# Reading the interface of a helical minibinder

The starting design was a 73-residue minibinder directed at an archaeal UPF0175 family protein, possibly a single domain of it.

Target sequence: METITIDLPKELIHVFKIRQKDLSKAVRESLAVELYRDGKISLGKAAEIAKMSKWEIFELLAAKKVPLQYYPEDLEQDIETLKKVLK

Starting design: SILEEEIEKLEEKAKKGKIAKPEAILWAELIVYRGGSLEEVERVEKVLSKFYGDEEMKKLFKILRKVVKLKNQ

This is the structural model for those sequences.
Amino acid sequence: METITIDLPKELIHVFKIRQKDLSKAVRESLAVELYRDGKISLGKAAEIAKMSKWEIFELLAAKKVPLQYYPEDLEQDIETLKKVLK
Amino acid sequence: SILEEEIEKLEEKAKKGKIAKPEAILWAELIVYRGGSLEEVERVEKVLSKFYGDEEMKKLFKILRKVVKLKNQ
Repeated sequence: METITIDLPKELIHVFKIRQKDLSKAVRESLAVELYRDGKISLGKAAEIAKMSKWEIFELLAAKKVPLQYYPEDLEQDIETLKKVLK
Repeated sequence: SILEEEIEKLEEKAKKGKIAKPEAILWAELIVYRGGSLEEVERVEKVLSKFYGDEEMKKLFKILRKVVKLKNQ
């Protein structure tokens, strides 16, 4: 995945209550959750952005009380993935 | 619906004892996506425990129950 570089206020470290080295991870996870919540990305894309497995993103969304939204294209992708794994 | 058709297909495989582990995982996930109750999740877990009882499956059902409880708030 191609990336961009942005400047962020250093005080985010205190807001997230994390070490500076963990800021990128915290921002990626927060962004993935909010984009998913807003319906702008699929569950799979949210996991990709957050650098999480499917079940890790499930747990994160549940912990943040984000409703799971399951669209027809998600089913199509899951069926296609299943077919590849079963070969 | 396409979702319900896929659930029925996977459920039939589970009843016949011909469900592969990735299919069993998808079945359990689809039940939750369909809006399944905690009772339905527990029924699926009971059925699948006949075939798959490893730590991966235990972790899956722990997560699925958490998700269902959040939907019911």

All structures and outcomes described here were computed, and none was checked by experiment.

Binder helices 1 and 2 lay against a mostly hydrophobic stretch of the target comprising Y70, L75, I79, L82, V85 and L86. Helix 2 also reached target K54, W55 and F58. Helix 4 met W55 as well, then ran past target E59 and A62 toward the loop carrying K65.

Each round made one or two substitutions in the incumbent, the best design so far. They were carried forward only if the variant outranked it.

## Helix 2 beside target K54, F58 and Y70

Round 1 changed Y to L at position 33 and L to K at position 60. Predicted binding was far weaker. Binder Y33 had rested against target F58 and Y70, and binder L60, in helix 4, against target W55. The variant could not be placed reliably. Both substitutions plausibly disturbed contacts with aromatic rings, but this round could not separate their effects.

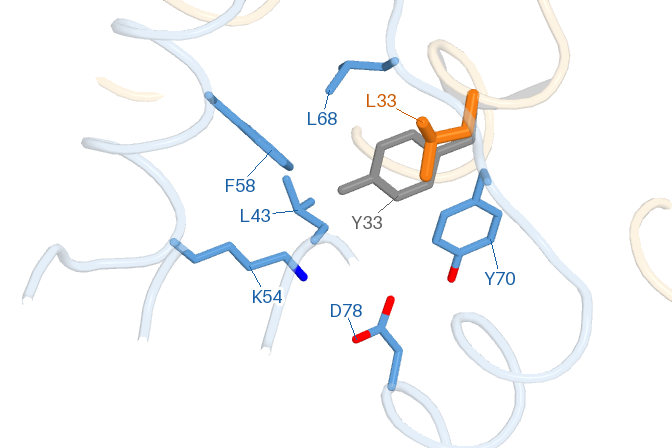
Y to L at position 33, overlaid on the earlier pose near target F58 and Y70, with the old side chain gray, the new one orange and target residues blue. Each close-up shows one of several predicted models, with close polar atoms joined by dashes; the text follows the consensus of the predictions, so the two can differ.

Round 2, E to V at position 29, was disfavored by the calculation. The glutamate had formed a salt bridge with target K54 and a hydrogen bond to target W55. Valine's side chain can make neither, which may explain why no dependable binding mode emerged.

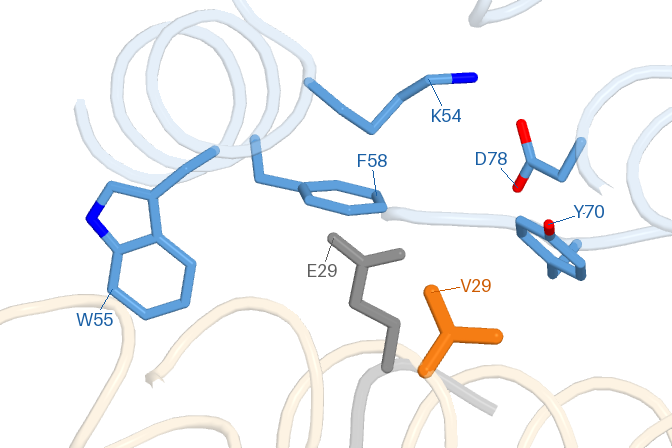
E to V at position 29, with target K54, W55 and D78.

Round 3 made Y to L at position 33 alone, and predicted binding was reduced. The placement was again uncertain, suggesting that leucine could not replace a broad ring against target F58 and Y70. The penalty was smaller than in round 1, so the lysine at position 60 had probably added harm there.

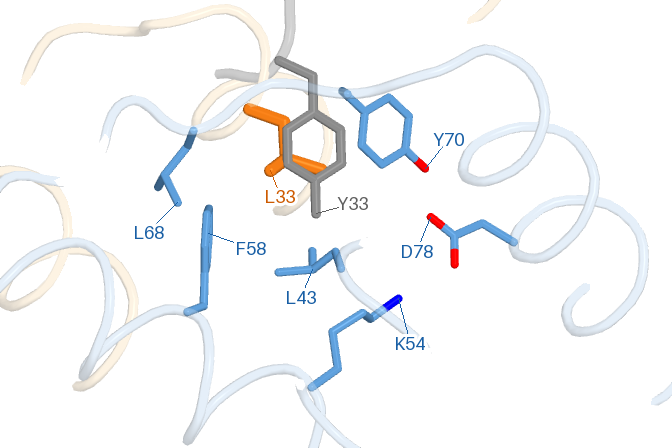
Y to L at position 33, among target L43, F58, L68 and Y70.

Round 4 combined K to L at position 13 with E to K at position 29. The pair was far inferior by the score. Binder K13 had made no consistent target contact, and the variant had no trustworthy pose. Reversing the charge beside target K54 would turn attraction into repulsion, a likely cause, although position 13 may have contributed.

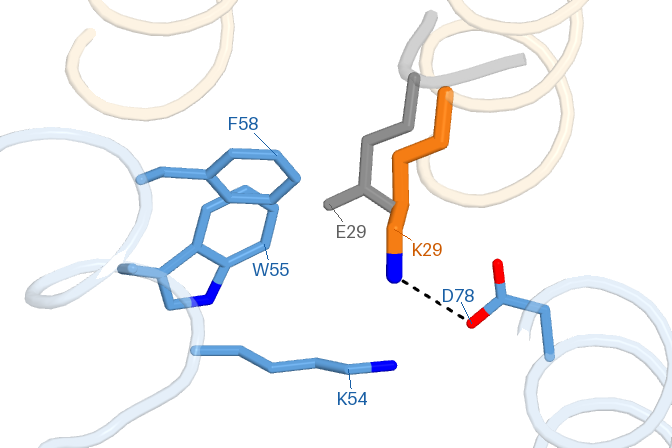
E to K at position 29, near target K54, W55 and D78.

## Helix 4 and the target surface from W55 to L68

Round 5 changed K to Y at position 71. This variant was predicted to bind much more tightly and became the incumbent. The lysine had lacked a steady partner, whereas tyrosine nestled against target A62, K65, V66 and L68 and hydrogen-bonded to the V66 backbone. A ring with a polar tip seems well suited to a loop offering both nonpolar surface and an accessible backbone. Farther away, binder L3 gained contact with target Y70, and binder E6 with target L75.

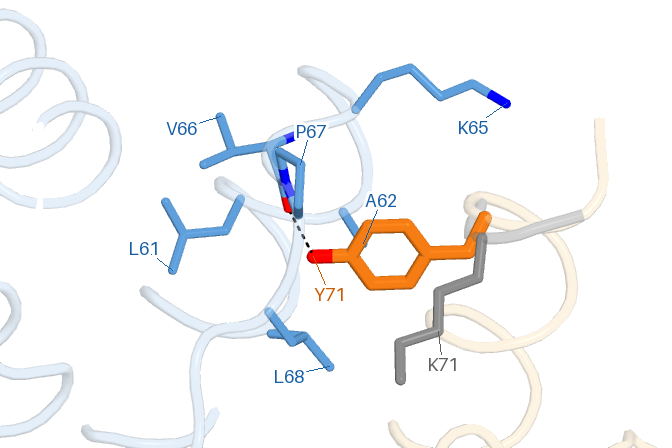
K to Y at position 71, with the old binder overlaid on the new pose beside target A62, K65, V66 and L68.

Round 6 paired I to L at position 2 with V to K at position 67, and predicted binding fell sharply. Binder I2 had touched target L75, while binder V67 had covered target F58 and A62. The new complex could not be modelled with confidence. A charge on that nonpolar patch looks more damaging than an exchange of isomers, but neither substitution was tested alone.

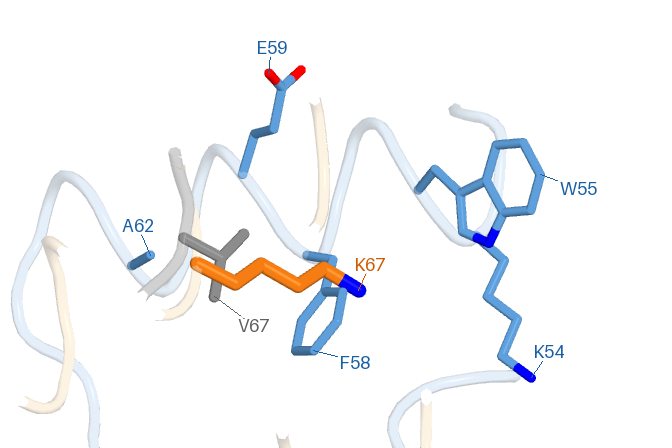
V to K at position 67, overlaid on the earlier pose near target F58, E59 and A62.

Round 7 introduced L to F at position 60 and L to P at position 70. The calculation strongly disfavored it. Binder L70 had contacted target A62 and A63 and made a backbone hydrogen bond to target K65. No reliable pose remained. Proline could have distorted the end of helix 4, and phenylalanine could have fitted poorly where leucine had met target W55.

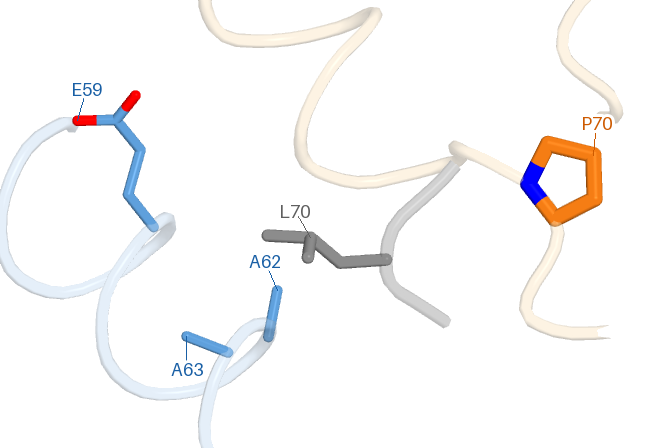
L to P at position 70, overlaid on the earlier pose beside target E59, A62 and A63.

Round 8 changed V to L at position 47 and I to S at position 63. Predicted binding was much stronger, and both substitutions joined Y71 in the incumbent. Serine kept isoleucine's contact with target W55 and added a hydrogen bond to target E59. Binder A28 and E29 now lay against W55, although E29 lost its hydrogen bond to it and helix 4 gave up some contact with target F58 and A62.

The smaller side chain may have let the helices settle differently around the tryptophan. Position 47, in helix 3, had no lasting target contact before or after, but leucine might have acted through the binder's fold, so the credit belongs to the pair.

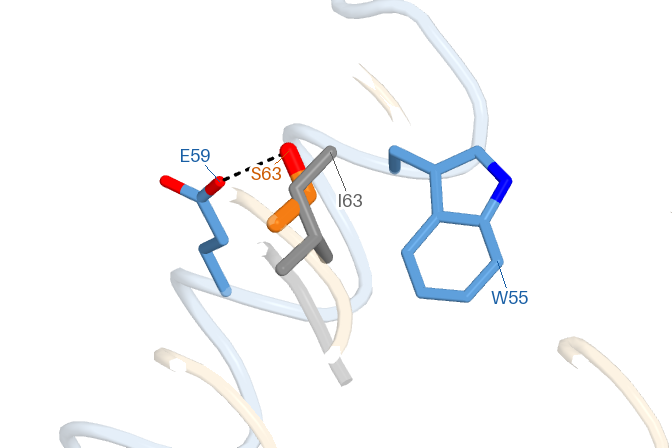
I to S at position 63, with target W55 and E59.

## Around target W55

Round 9 made A to V at position 28 and V to I at position 32, leaving predicted binding essentially unchanged. Both positions still touched target W55, and position 32 still reached target F58. Neighboring contacts shifted, and binder E29 came near the like charge of target D78. The extra bulk seemed tolerable but was not retained.

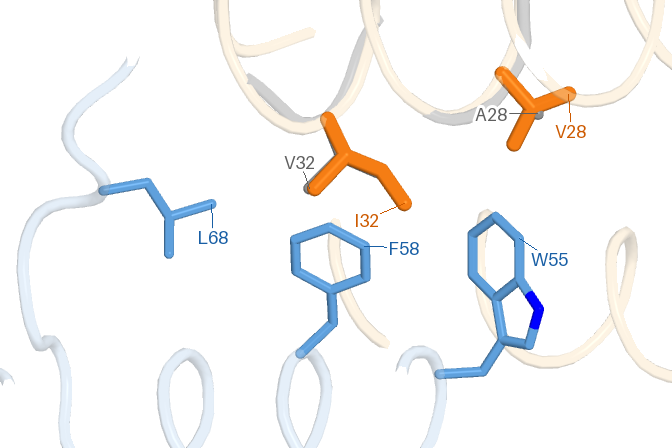
A to V at position 28 and V to I at position 32, beside target W55 and F58.

In round 10, L to K at position 64 greatly reduced predicted binding. Leucine had leaned on target W55, whereas lysine only grazed target F58. The likely cost was bringing a charged group into a hydrophobic neighborhood.

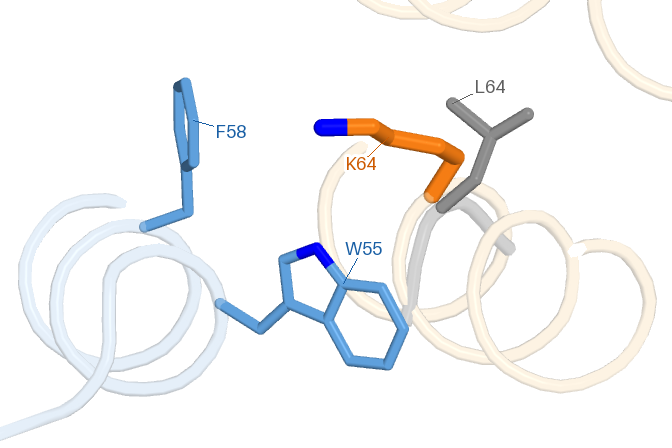
L to K at position 64, with target W55 and F58.

Round 11 changed V to N at position 67 and was far inferior by the score. Valine had sat against target F58 and E59, and with asparagine the binder's placement became uncertain. In keeping with round 6, this suggests a nonpolar site, where a polar group would shed water without adequate compensation.

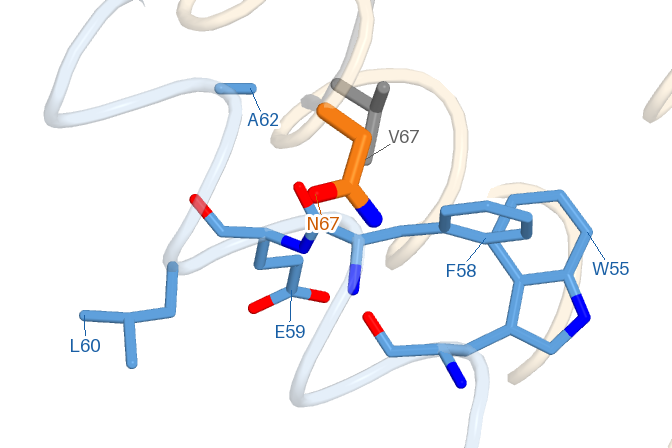
V to N at position 67, overlaid on the earlier pose near target F58, E59 and A62.

With L to Y at position 60, the round 12 variant was predicted to bind far more weakly. Tyrosine still contacted target W55, and binder V67 now did too, so the contacts do not explain the loss. Still, every variant that replaced this leucine, whether with lysine, phenylalanine or tyrosine, had fared badly.

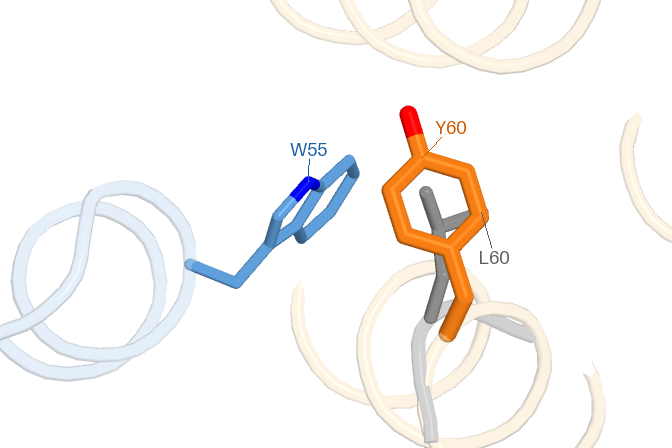
L to Y at position 60, beside target W55.

Round 13 combined L to M at position 64 with K to V at position 66, and the calculation showed no clear preference. Methionine preserved the contact with target W55, consistent with a need for hydrophobicity at position 64. Valine stayed against target E59 without lysine's salt bridge, which appeared dispensable in this pairing. The incumbent stood.

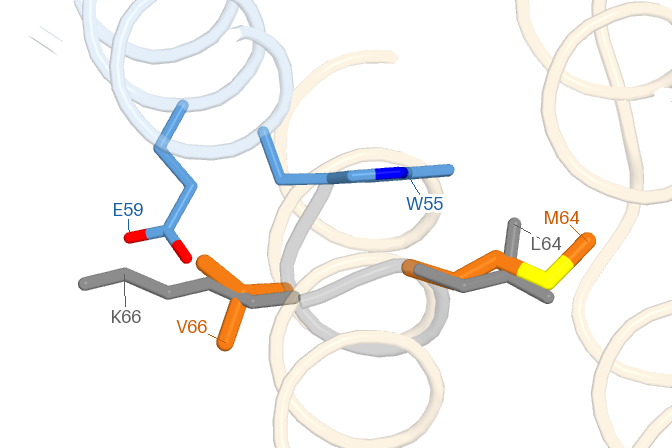
L to M at position 64 and K to V at position 66, with target W55 and E59.

## The target's last helix and the patch around A62

Round 14 changed E to R at position 23, with little effect on predicted binding. Glutamate had touched target L82 and L86, and arginine kept only L82. These nonpolar neighbors probably met the side chain's carbon stem, making the sign of its charge unimportant.

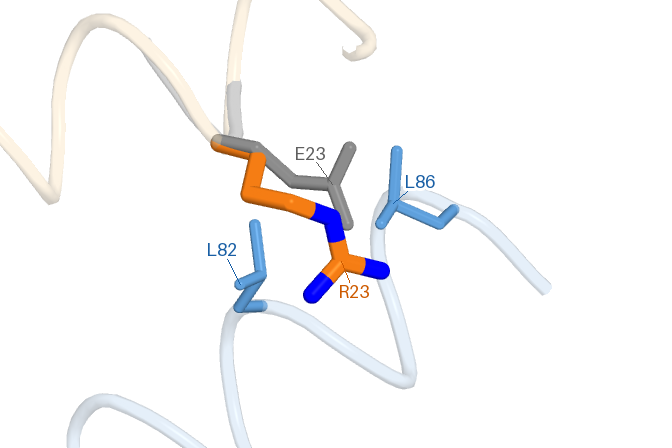
E to R at position 23, near target L82 and L86.

Round 15, V to I at position 67, was level with the incumbent by the score. Isoleucine retained target F58 and E59 and also reached target W55 and A62, while binder L64 lost its W55 contact. Staying hydrophobic seemed sufficient here, and wider contact brought no evident advantage.

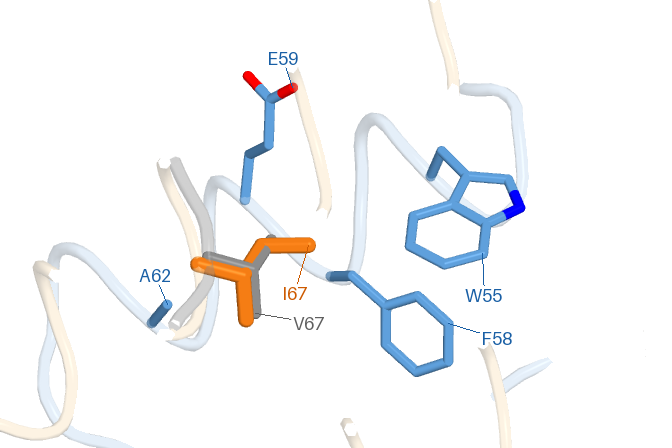
V to I at position 67, among target W55, F58, E59 and A62.

Round 16 substituted E to N at position 6, and predicted binding held steady. The shorter asparagine merely brushed target L75 and I79, where glutamate had rested, implying that those contacts contributed little.

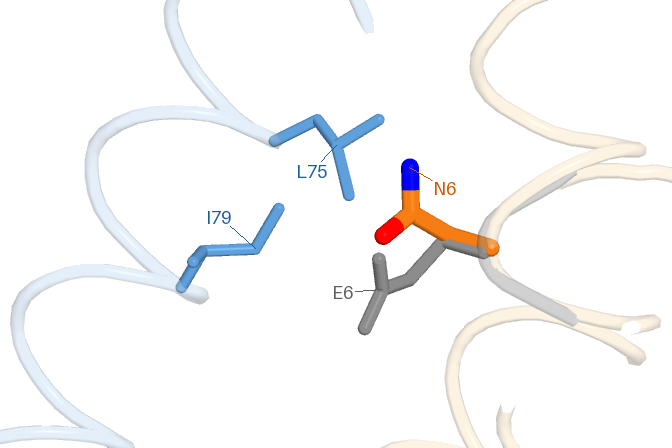
E to N at position 6, with target L75 and I79.

Round 17 brought E to F at position 6 and P to M at position 22. The pair was neither favored nor disfavored. Phenylalanine kept target I79 but not L75, and methionine kept target V85 but not L86. Other contacts came and went, with the hydrogen bond from binder S63 to target E59 among the losses. That bond alone is therefore unlikely to explain round 8.

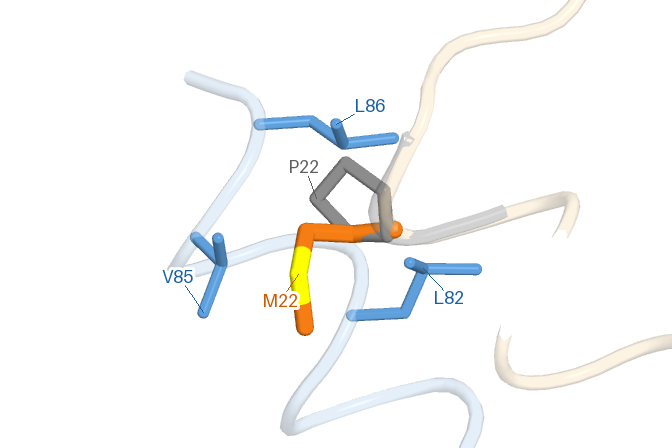
P to M at position 22, beside target L82, V85 and L86.

After P to A at position 22 in round 18, predicted binding was about the same. Proline had lain against target V85 and L86, while alanine only skimmed them and target L82. This edge of the interface seemed indifferent to side-chain size.

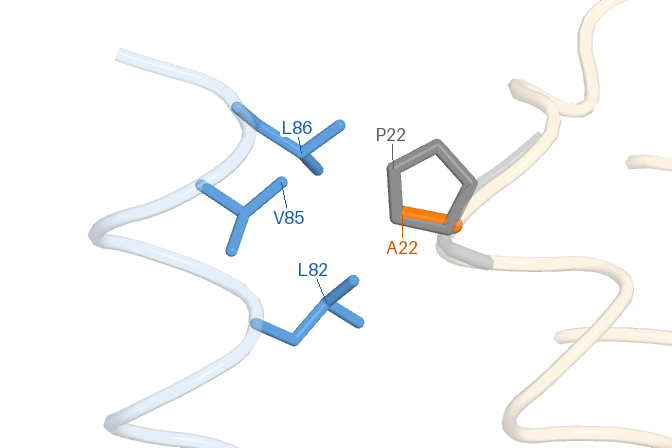
P to A at position 22, near target L82, V85 and L86.

Round 19 changed Y to L at position 71, and predicted binding was much weaker. Leucine still touched target A62 and L68 but lost target K65 and V66, including the backbone hydrogen bond. Binder A28 and V32 also lost contact with target W55. Hydrophobicity alone appeared insufficient, although the roles of tyrosine's ring and hydroxyl were not separated.

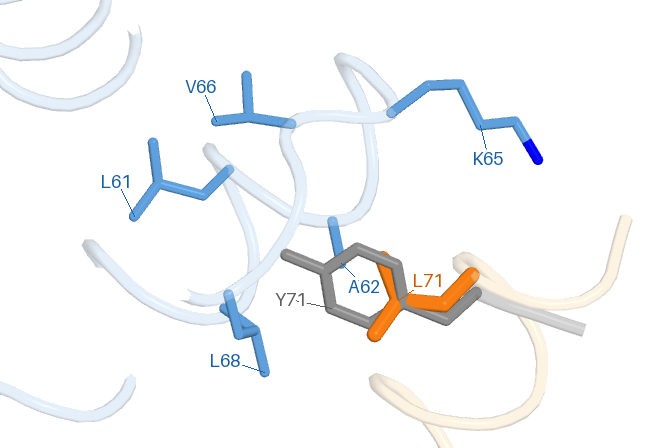
Y to L at position 71, with target A62, K65, V66 and L68.

## The whole interface

The best design was the round 8 incumbent, carrying V to L at position 47, I to S at position 63 and K to Y at position 71. It was far superior to the start by the score, and its interface was predicted with confidence.

Final design: SILEEEIEKLEEKAKKGKIAKPEAILWAELIVYRGGSLEEVERVEKLLSKFYGDEEMKKLFKSLRKVVKLYNQ

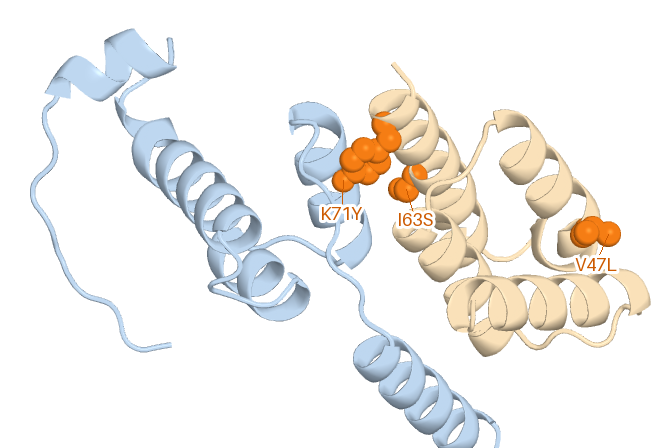
The final complex, with the target pale blue, the binder pale orange and side chains that differ from the start as orange spheres.

The predictions favor a binder that surrounds target W55 and F58 with nonpolar side chains: leucine at position 60, leucine or methionine at 64, and valine or isoleucine at 67. They also favor glutamate at 29 opposite target K54, tyrosine at 33 against target F58 and Y70, and tyrosine at 71 reaching the backbone of target V66. Serine at 63 and leucine at 47 are favored as a pair.

Binder positions 6, 22 and 23 appear permissive, and modest enlargement at 28 and 32 together makes little computed difference. The changes to avoid, by these predictions, are losing the acid at 29, putting leucine in place of either tyrosine, introducing lysine at 64 or a polar side chain at 67, and placing an aromatic ring at 60. Lysine at 60 and proline at 70 are also suspect, though each was seen only alongside another substitution.